Side-chain preferences of a minibinder against phosphoglycolate phosphatase

The site on phosphoglycolate phosphatase from Alteromonadaceae poses a mixed chemical problem. Its largely helical surface places aliphatic side chains among amides and charged groups, so a binder must cover nonpolar patches without stranding the polar atoms beside them. All structures and binding outcomes here come from computational prediction, and none is an experimental measurement.

Target sequence: MFNFSNVRAIIFDLDDTLVKTSLDFVTLKAEIGCTKEDDILSYIARIDCPIERASANQIVLDHEIQDAHTSVWLPGALTFVNQARATGLPLAIVTRNCQLATQIKIANNNIPIDIVLTRDDAPAKPDPTGLLSIAKNWQIAPPDIAYIGDYIYDIQAAHNANMQAWLYKQESNEHLYDYGKNLRYIAAQQD

Starting minibinder, 63 residues: MSRRRKFRLLRHKISLEDGEVRFRFVFESRGREYEVEVSFPVEADANSGEILKAFEAEARRAA

In silico complex, binder last:
């Protein structure tokens, strides 16, 4: 299905592409005292008292660290990454996670990918800036790069970067299987 | 053969005292557990990257 000879590099999304994640945003927002419609970070930034703002930030960080500790490899994801590494392809991760949570997930799962951009490093998907900066650093033309993700924003970011859009196929993203031109699928090794 | 990860964060405790945010991290390295503490003034609004950088520096010294 996926042919490593058809690419010169691979960029991965992290959550729900390489590792399983389960952050509970409903509980998190309730603990902070913001509404379901609030952007948590914007809400916290508007808190005037430094101690109250620090307390709210710590609630967010506690939840992010908790989620990071419970994340584990998705089925077949490590095998796929090891196959890609065996071909000598350059690999990277682009994620909307914060830097601390990302490093915990990488360290605890022994993720063997050294180039990582987090939300602290580049504008969030579907903005292509993070993907394009990696392509420029590698000196590889975007059409020769596969971006593998699980969600509509991943597909849009890849298209905006003129890269190959690949979807890690799973039940939760079946509504994307017919999304558009140049969408391709990767199934888990067992499927 | 690639290099192994240097540490694994096991648990944490965060406290606010005397105008500081204090992070107590427990981590594992090569089968041993260590505890380090990093702190920031609350006015610094330290982000997760700054907290991680401080943790890594202290973990490197302790392990």

The binder meets the target through two strands, a loop and a helix. Each design is made from the best one so far, called the parent, and compared with it. Mutated positions always belong to the binder.

Design 1. Tyrosine in place of Val42 leaves the binder's predicted hold on the target tighter than the parent's. In the binder's loop, valine touches target Pro50 and Ala54; tyrosine keeps both and reaches target Ile51. Binder Leu16 also gains contact with target Gln58, and binder Glu43 with target Pro50. The ring plausibly covers more of this nonpolar patch, and Tyr42 is carried forward.

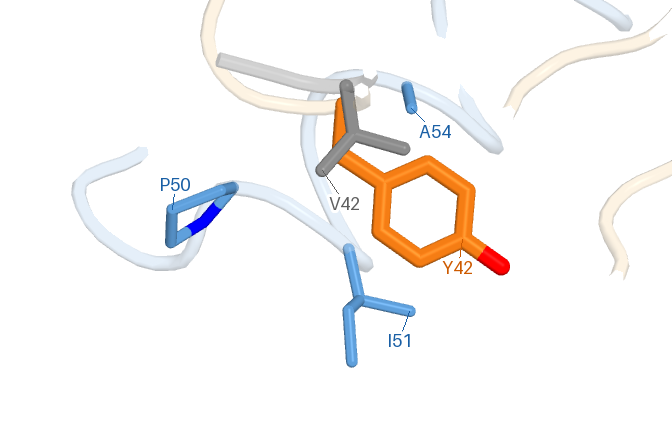
Tyrosine in place of Val42 beside target Pro50, Ile51 and Ala54, with the old side chain gray, the new one orange and target residues blue, as in all close-ups. These views use one predicted model apiece and draw its polar contacts as dashes; the discussion ignores those that don't recur across predictions.

Design 2. Incorporating asparagine in place of Ser48 is predicted to reduce affinity sharply. From the binder's helix, serine nestles against target Cys98 and Leu100 and hydrogen-bonds to target Asp120 and the backbone of Gln99 and Leu100. The variant cannot be placed reliably on the target. Asparagine is also polar, but its larger amide probably does not fit where the small hydroxyl does.

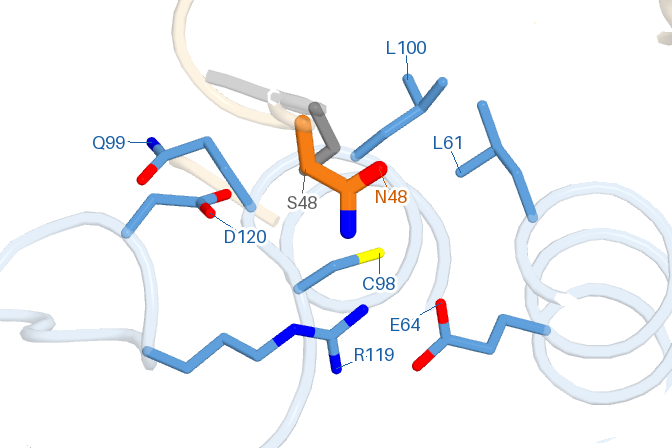
Asparagine in place of Ser48, overlaid on the parent's pose, near target Cys98, Gln99, Leu100 and Asp120.

Design 3. With lysine in place of Glu43, predicted binding is worse than the parent's. Both side chains lie against target Pro50 from the binder's loop, so the contacts do not explain the loss. The charge reversal may be unfavorable near target Arg53, but this is conjecture.

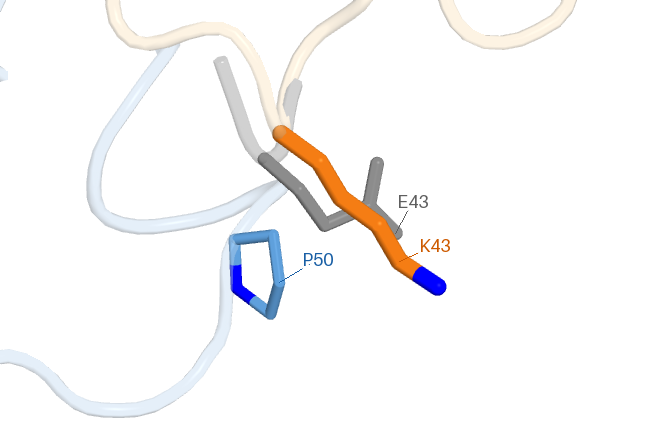
Lysine in place of Glu43 beside target Pro50.

Design 4. Leucine in place of Tyr42 together with tyrosine in place of Leu52 produces looser modelled binding. Leu42 retains target Ala54 but gives up Pro50 and Ile51. In the helix, Tyr52 keeps target Gln99 and Gln103 and adds Leu100. Binder Leu16 loses target Ala54 and Ser55, and binder Glu43 loses target Pro50, while binder Val21 gains target Gln58. Thinner coverage at the loop or excess bulk in the helix could be responsible; the pair does not separate them.

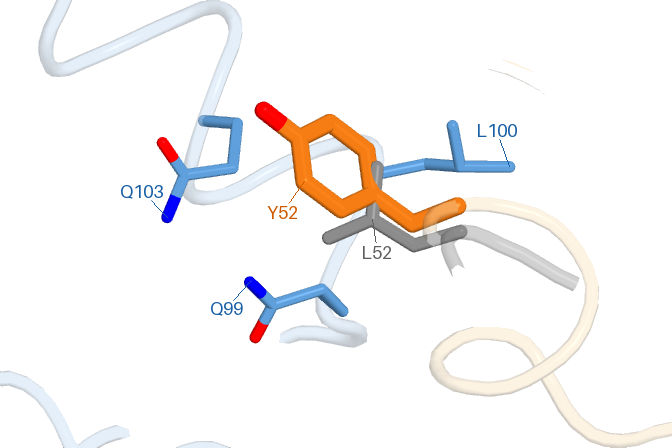
Tyrosine in place of Leu52 beside target Gln99, Leu100 and Gln103.

Design 5. Relative to the parent, tyrosine in place of Phe23 makes the predicted interaction stronger. Either ring, on the binder's second strand, rests against target Leu61, and the unchanged contacts leave the gain unexplained. A hydroxyl may suit the polar surroundings of that leucine while the ring preserves nonpolar contact. Tyr23 joins Tyr42 in the parent.

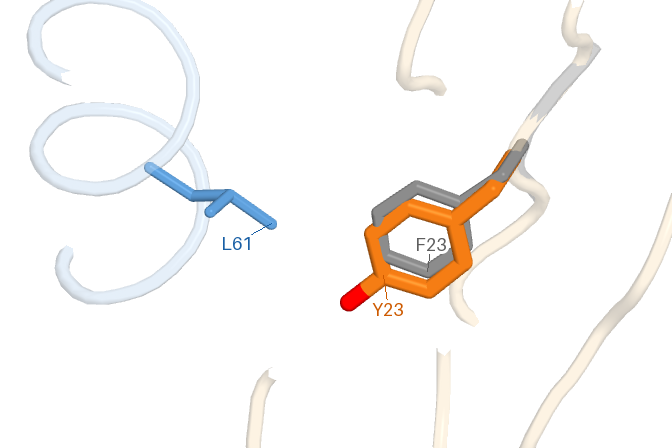
Tyrosine in place of Phe23 beside target Leu61.

Design 6. Valine in place of His12 worsens predicted binding considerably. On the first strand, histidine hydrogen-bonds to target Asp62 and touches Ile65; valine keeps only the nonpolar contact. Binder Asp45 also loses its packing against target Arg53, although binder Leu10 gains a backbone hydrogen bond to target His69 and binder Ser48 gains contact with target Gln99. In this parent's pose, losing the partner for Asp62 is a likely cost.

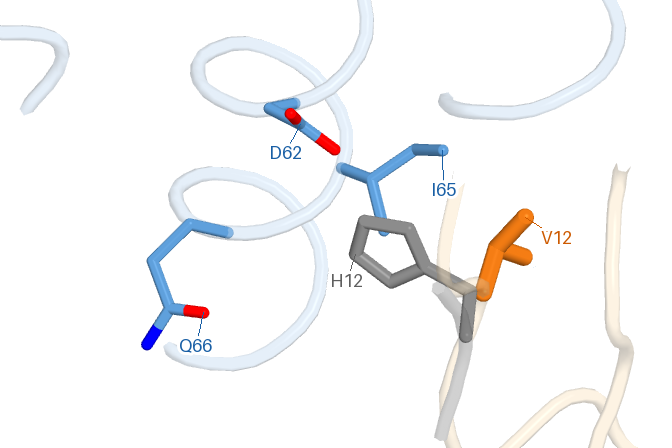
Valine in place of His12 near target Asp62, Ile65 and Gln66.

Design 7. Asparagine in place of Asp45 leaves the modelled hold on the target far looser. The loop aspartate lies against target Arg53 and forms a salt bridge with it, whereas the variant has no dependable binding geometry. Asparagine preserves the size and removes the charge, which suggests that the carboxylate itself matters.

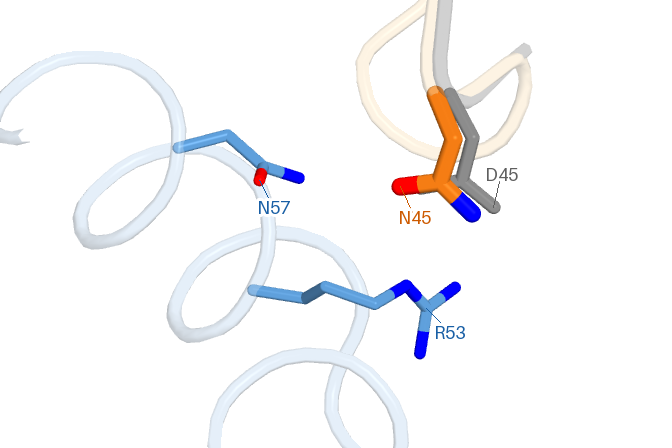
Asparagine in place of Asp45, overlaid on the parent's pose, near target Arg53 and Asn57.

Design 8. Incorporating isoleucine in place of Leu52 is expected to reduce affinity greatly. Leucine lies along target Gln99 and Gln103, but with its isomer the position of the binder becomes uncertain. Shape is the probable cause: isoleucine branches next to the backbone, which restricts how it sits in a helix and changes its reach.

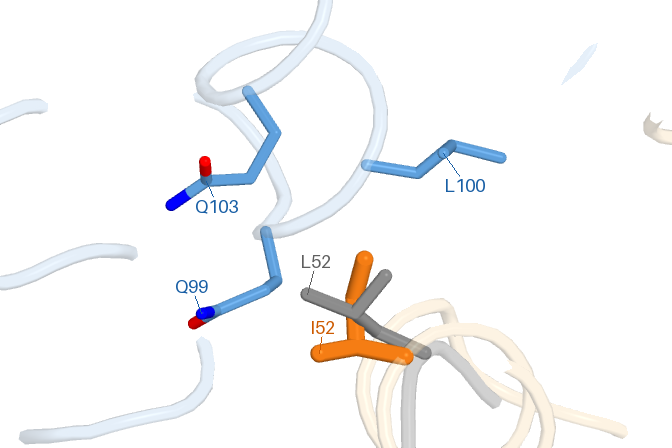
Isoleucine in place of Leu52 near target Gln99, Leu100 and Gln103.

Design 9. With alanine in place of Tyr42, computed binding is worse than the parent's. The methyl group touches target Ile51 but no longer Pro50 or Ala54. Binder Leu16 loses target Ala54 and Gln58, and binder Arg8 loses a hydrogen bond to target Asn108. Alanine appears too small to cover the patch.

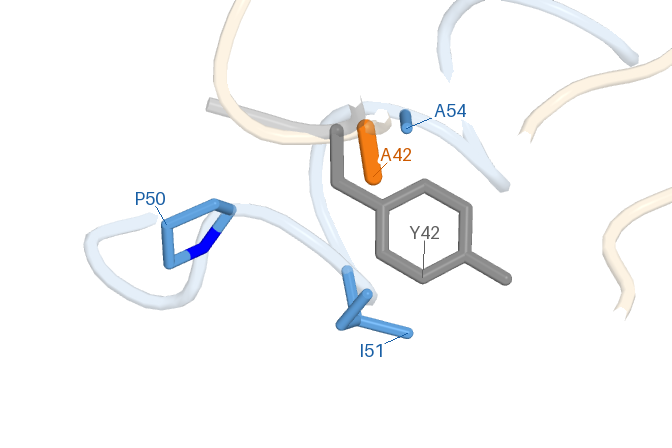
Alanine in place of Tyr42 beside target Pro50, Ile51 and Ala54.

Design 10. Valine in place of His12 combined with leucine in place of Tyr42 produces tighter predicted binding than the parent's. The binder shifts on the target. Position 12 exchanges its contacts with target Asp62 and Ile65 for a backbone hydrogen bond to His69, and Leu42 retains only target Ala54. Binder Arg8 now lies against target Ala107 and hydrogen-bonds to Asn110 instead of Asn108, which bonds to the backbone of binder Leu10. Binder Ile14 leaves target Gln58 and Leu61. Valine alone is strongly unfavorable in design 6, so its effect depends on position 42. The two mutations may together allow a new seating of the first strand, and both are carried forward.

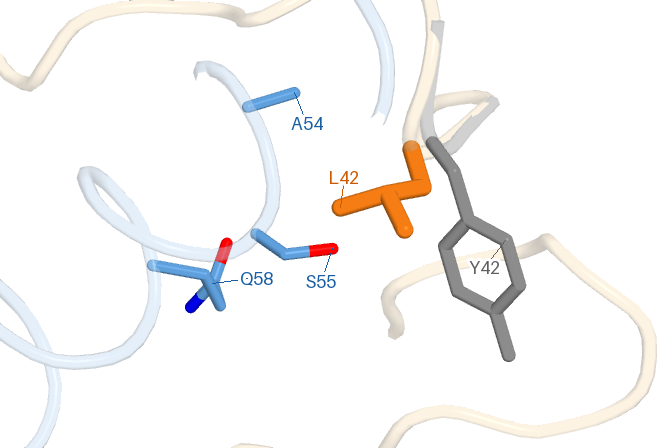
Leucine in place of Tyr42, with the old binder overlaid on the new pose, near target Ala54, Ser55 and Gln58.

Design 11. Relative to this new parent, glutamine in place of the binder's Ile51 makes the predicted interaction much weaker. The helix isoleucine rests against target Leu100, and without it no trustworthy pose emerges. An amide is presumably a poor partner for a leucine, which cannot replace the water it sheds.

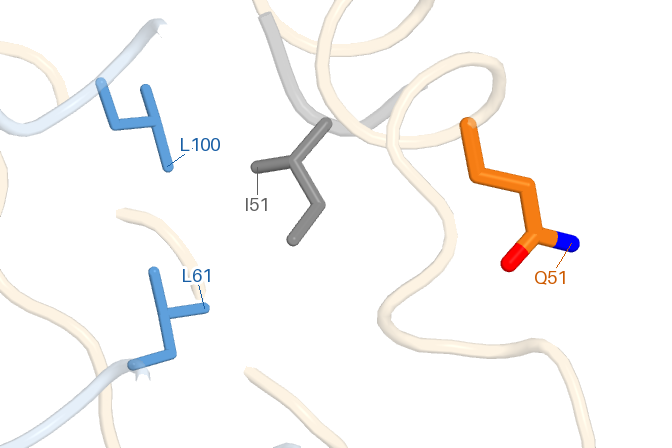
Glutamine in place of binder Ile51, overlaid on the parent's pose, near target Leu61 and Leu100.

Design 12. Phenylalanine in place of both Leu42 and Leu52 worsens predicted binding. Phe42 adds target Pro50 and Ile51 to Ala54, while Phe52 touches the same target Gln99, Leu100 and Gln103 as leucine. Binder Val12 gains target Ile65, and binder Ile14 trades target Asp62 for Gln58. However, the backbone hydrogen bonds from binder Leu10 to target Asn108 and from binder Val12 to target His69 disappear. The added bulk may undo the strand's new seating, though neither ring can be blamed individually.

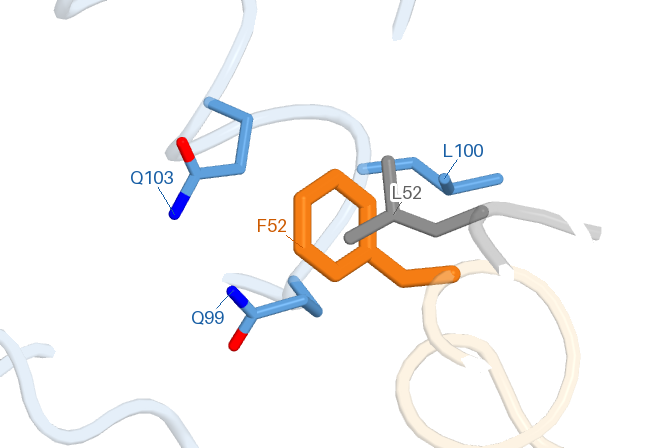
Phenylalanine in place of Leu52 beside target Gln99, Leu100 and Gln103.

Design 13. Isoleucine in place of Asp45 leaves the predicted hold far looser. In the shifted pose, aspartate touches target Ala54 and hydrogen-bonds to Asn57. Isoleucine cannot make that bond, and the variant lacks a reliable placement. Together with design 7, this suggests a preference for the carboxylate in either pose.

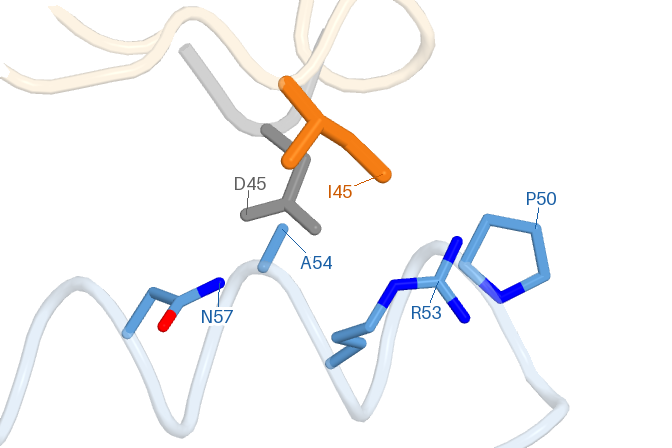
Isoleucine in place of Asp45 near target Pro50, Arg53, Ala54 and Asn57.

Design 14. Incorporating tyrosine in place of Leu9 and lysine in place of Ile14, both on the first strand, is predicted to reduce affinity. Tyr9 extends from target Ile104 to Gln103 and Ala107, with a backbone hydrogen bond to Asn108. Lys14 gives up target Ile65 but forms a salt bridge with Asp62 and a hydrogen bond to Gln58. Binder Val12 gains target Ile65, and binder Ser48 bonds to target Asp120. Binder Arg8, however, loses its hold on target Ala107 and Asn110. That loss may outweigh the new contacts, but it cannot be assigned to either mutation.

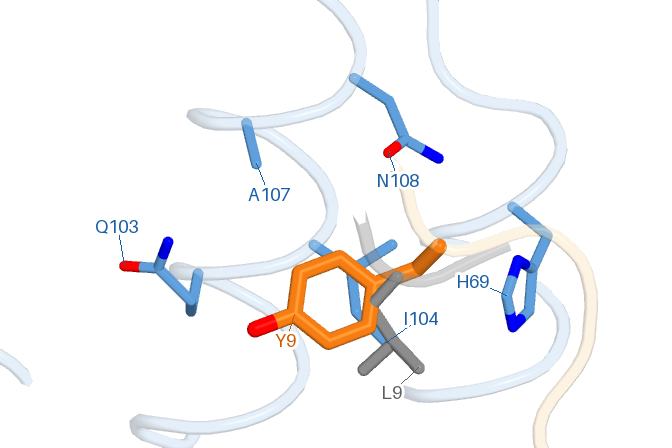
Tyrosine in place of Leu9, with the old binder overlaid on the new pose, near target His69, Gln103, Ile104, Ala107 and Asn108.

Design 15. With phenylalanine in place of Leu16, modelled binding is far worse than the parent's. Neither residue contacts the target consistently from this first-strand position, and the only other change is that binder Val12 gains target Ile65. The contacts do not account for the result; an effect on the binder's own fold is possible.

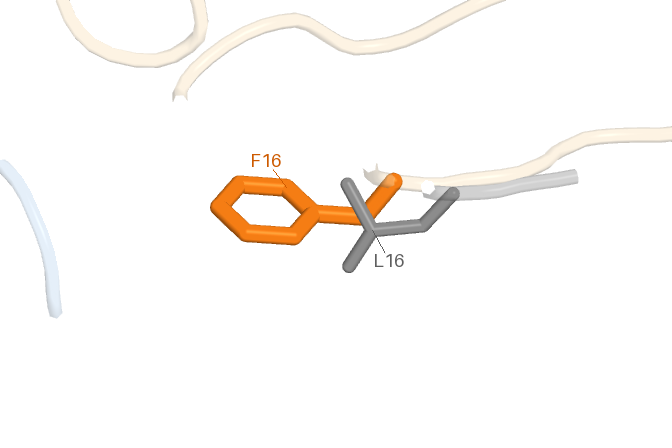
Phenylalanine in place of Leu16, with no target residue close enough to be drawn.

Design 10 is the best overall, carrying Val12, Tyr23 and Leu42. Its interface is modelled with confidence, and its predicted binding is far better than that of the starting design.

Final sequence: MSRRRKFRLLRVKISLEDGEVRYRFVFESRGREYEVEVSFPLEADANSGEILKAFEAEARRAA

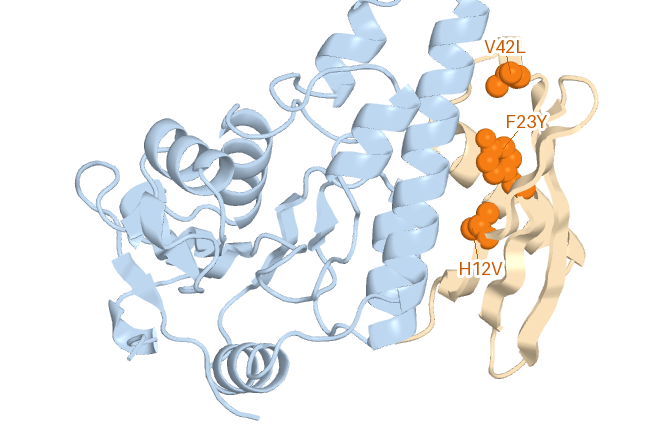
The final complex, with the target pale blue, the binder pale orange and the side chains that differ from the start as orange spheres.

For this target, the predictions favor a binder helix fitted closely around target Leu100. It needs a small hydroxyl at binder position 48 to bond with the target backbone, a nonpolar residue such as isoleucine at 51, and leucine at 52 along target Gln99 and Gln103. The loop is best served by aspartate at 45, near target Arg53 and Asn57, and by glutamate rather than lysine at 43. Tyrosine is preferred at 23, where it covers target Leu61 and, in the final pose, hydrogen-bonds to target Gln58.

Binder positions 12 and 42 are best chosen together. Tyr42 suits His12, but the predictions prefer Val12 with Leu42, where the first strand's backbone bonds to target His69 and Asn108 and binder Arg8 engages target Ala107 and Asn110. They disfavor amides at binder positions 45, 48 and 51, isoleucine at 45 or 52, alanine at 42 and phenylalanine at 16. Larger side chains that add local contacts also fare worse in the pairs that disturb the first strand's hydrogen bonds.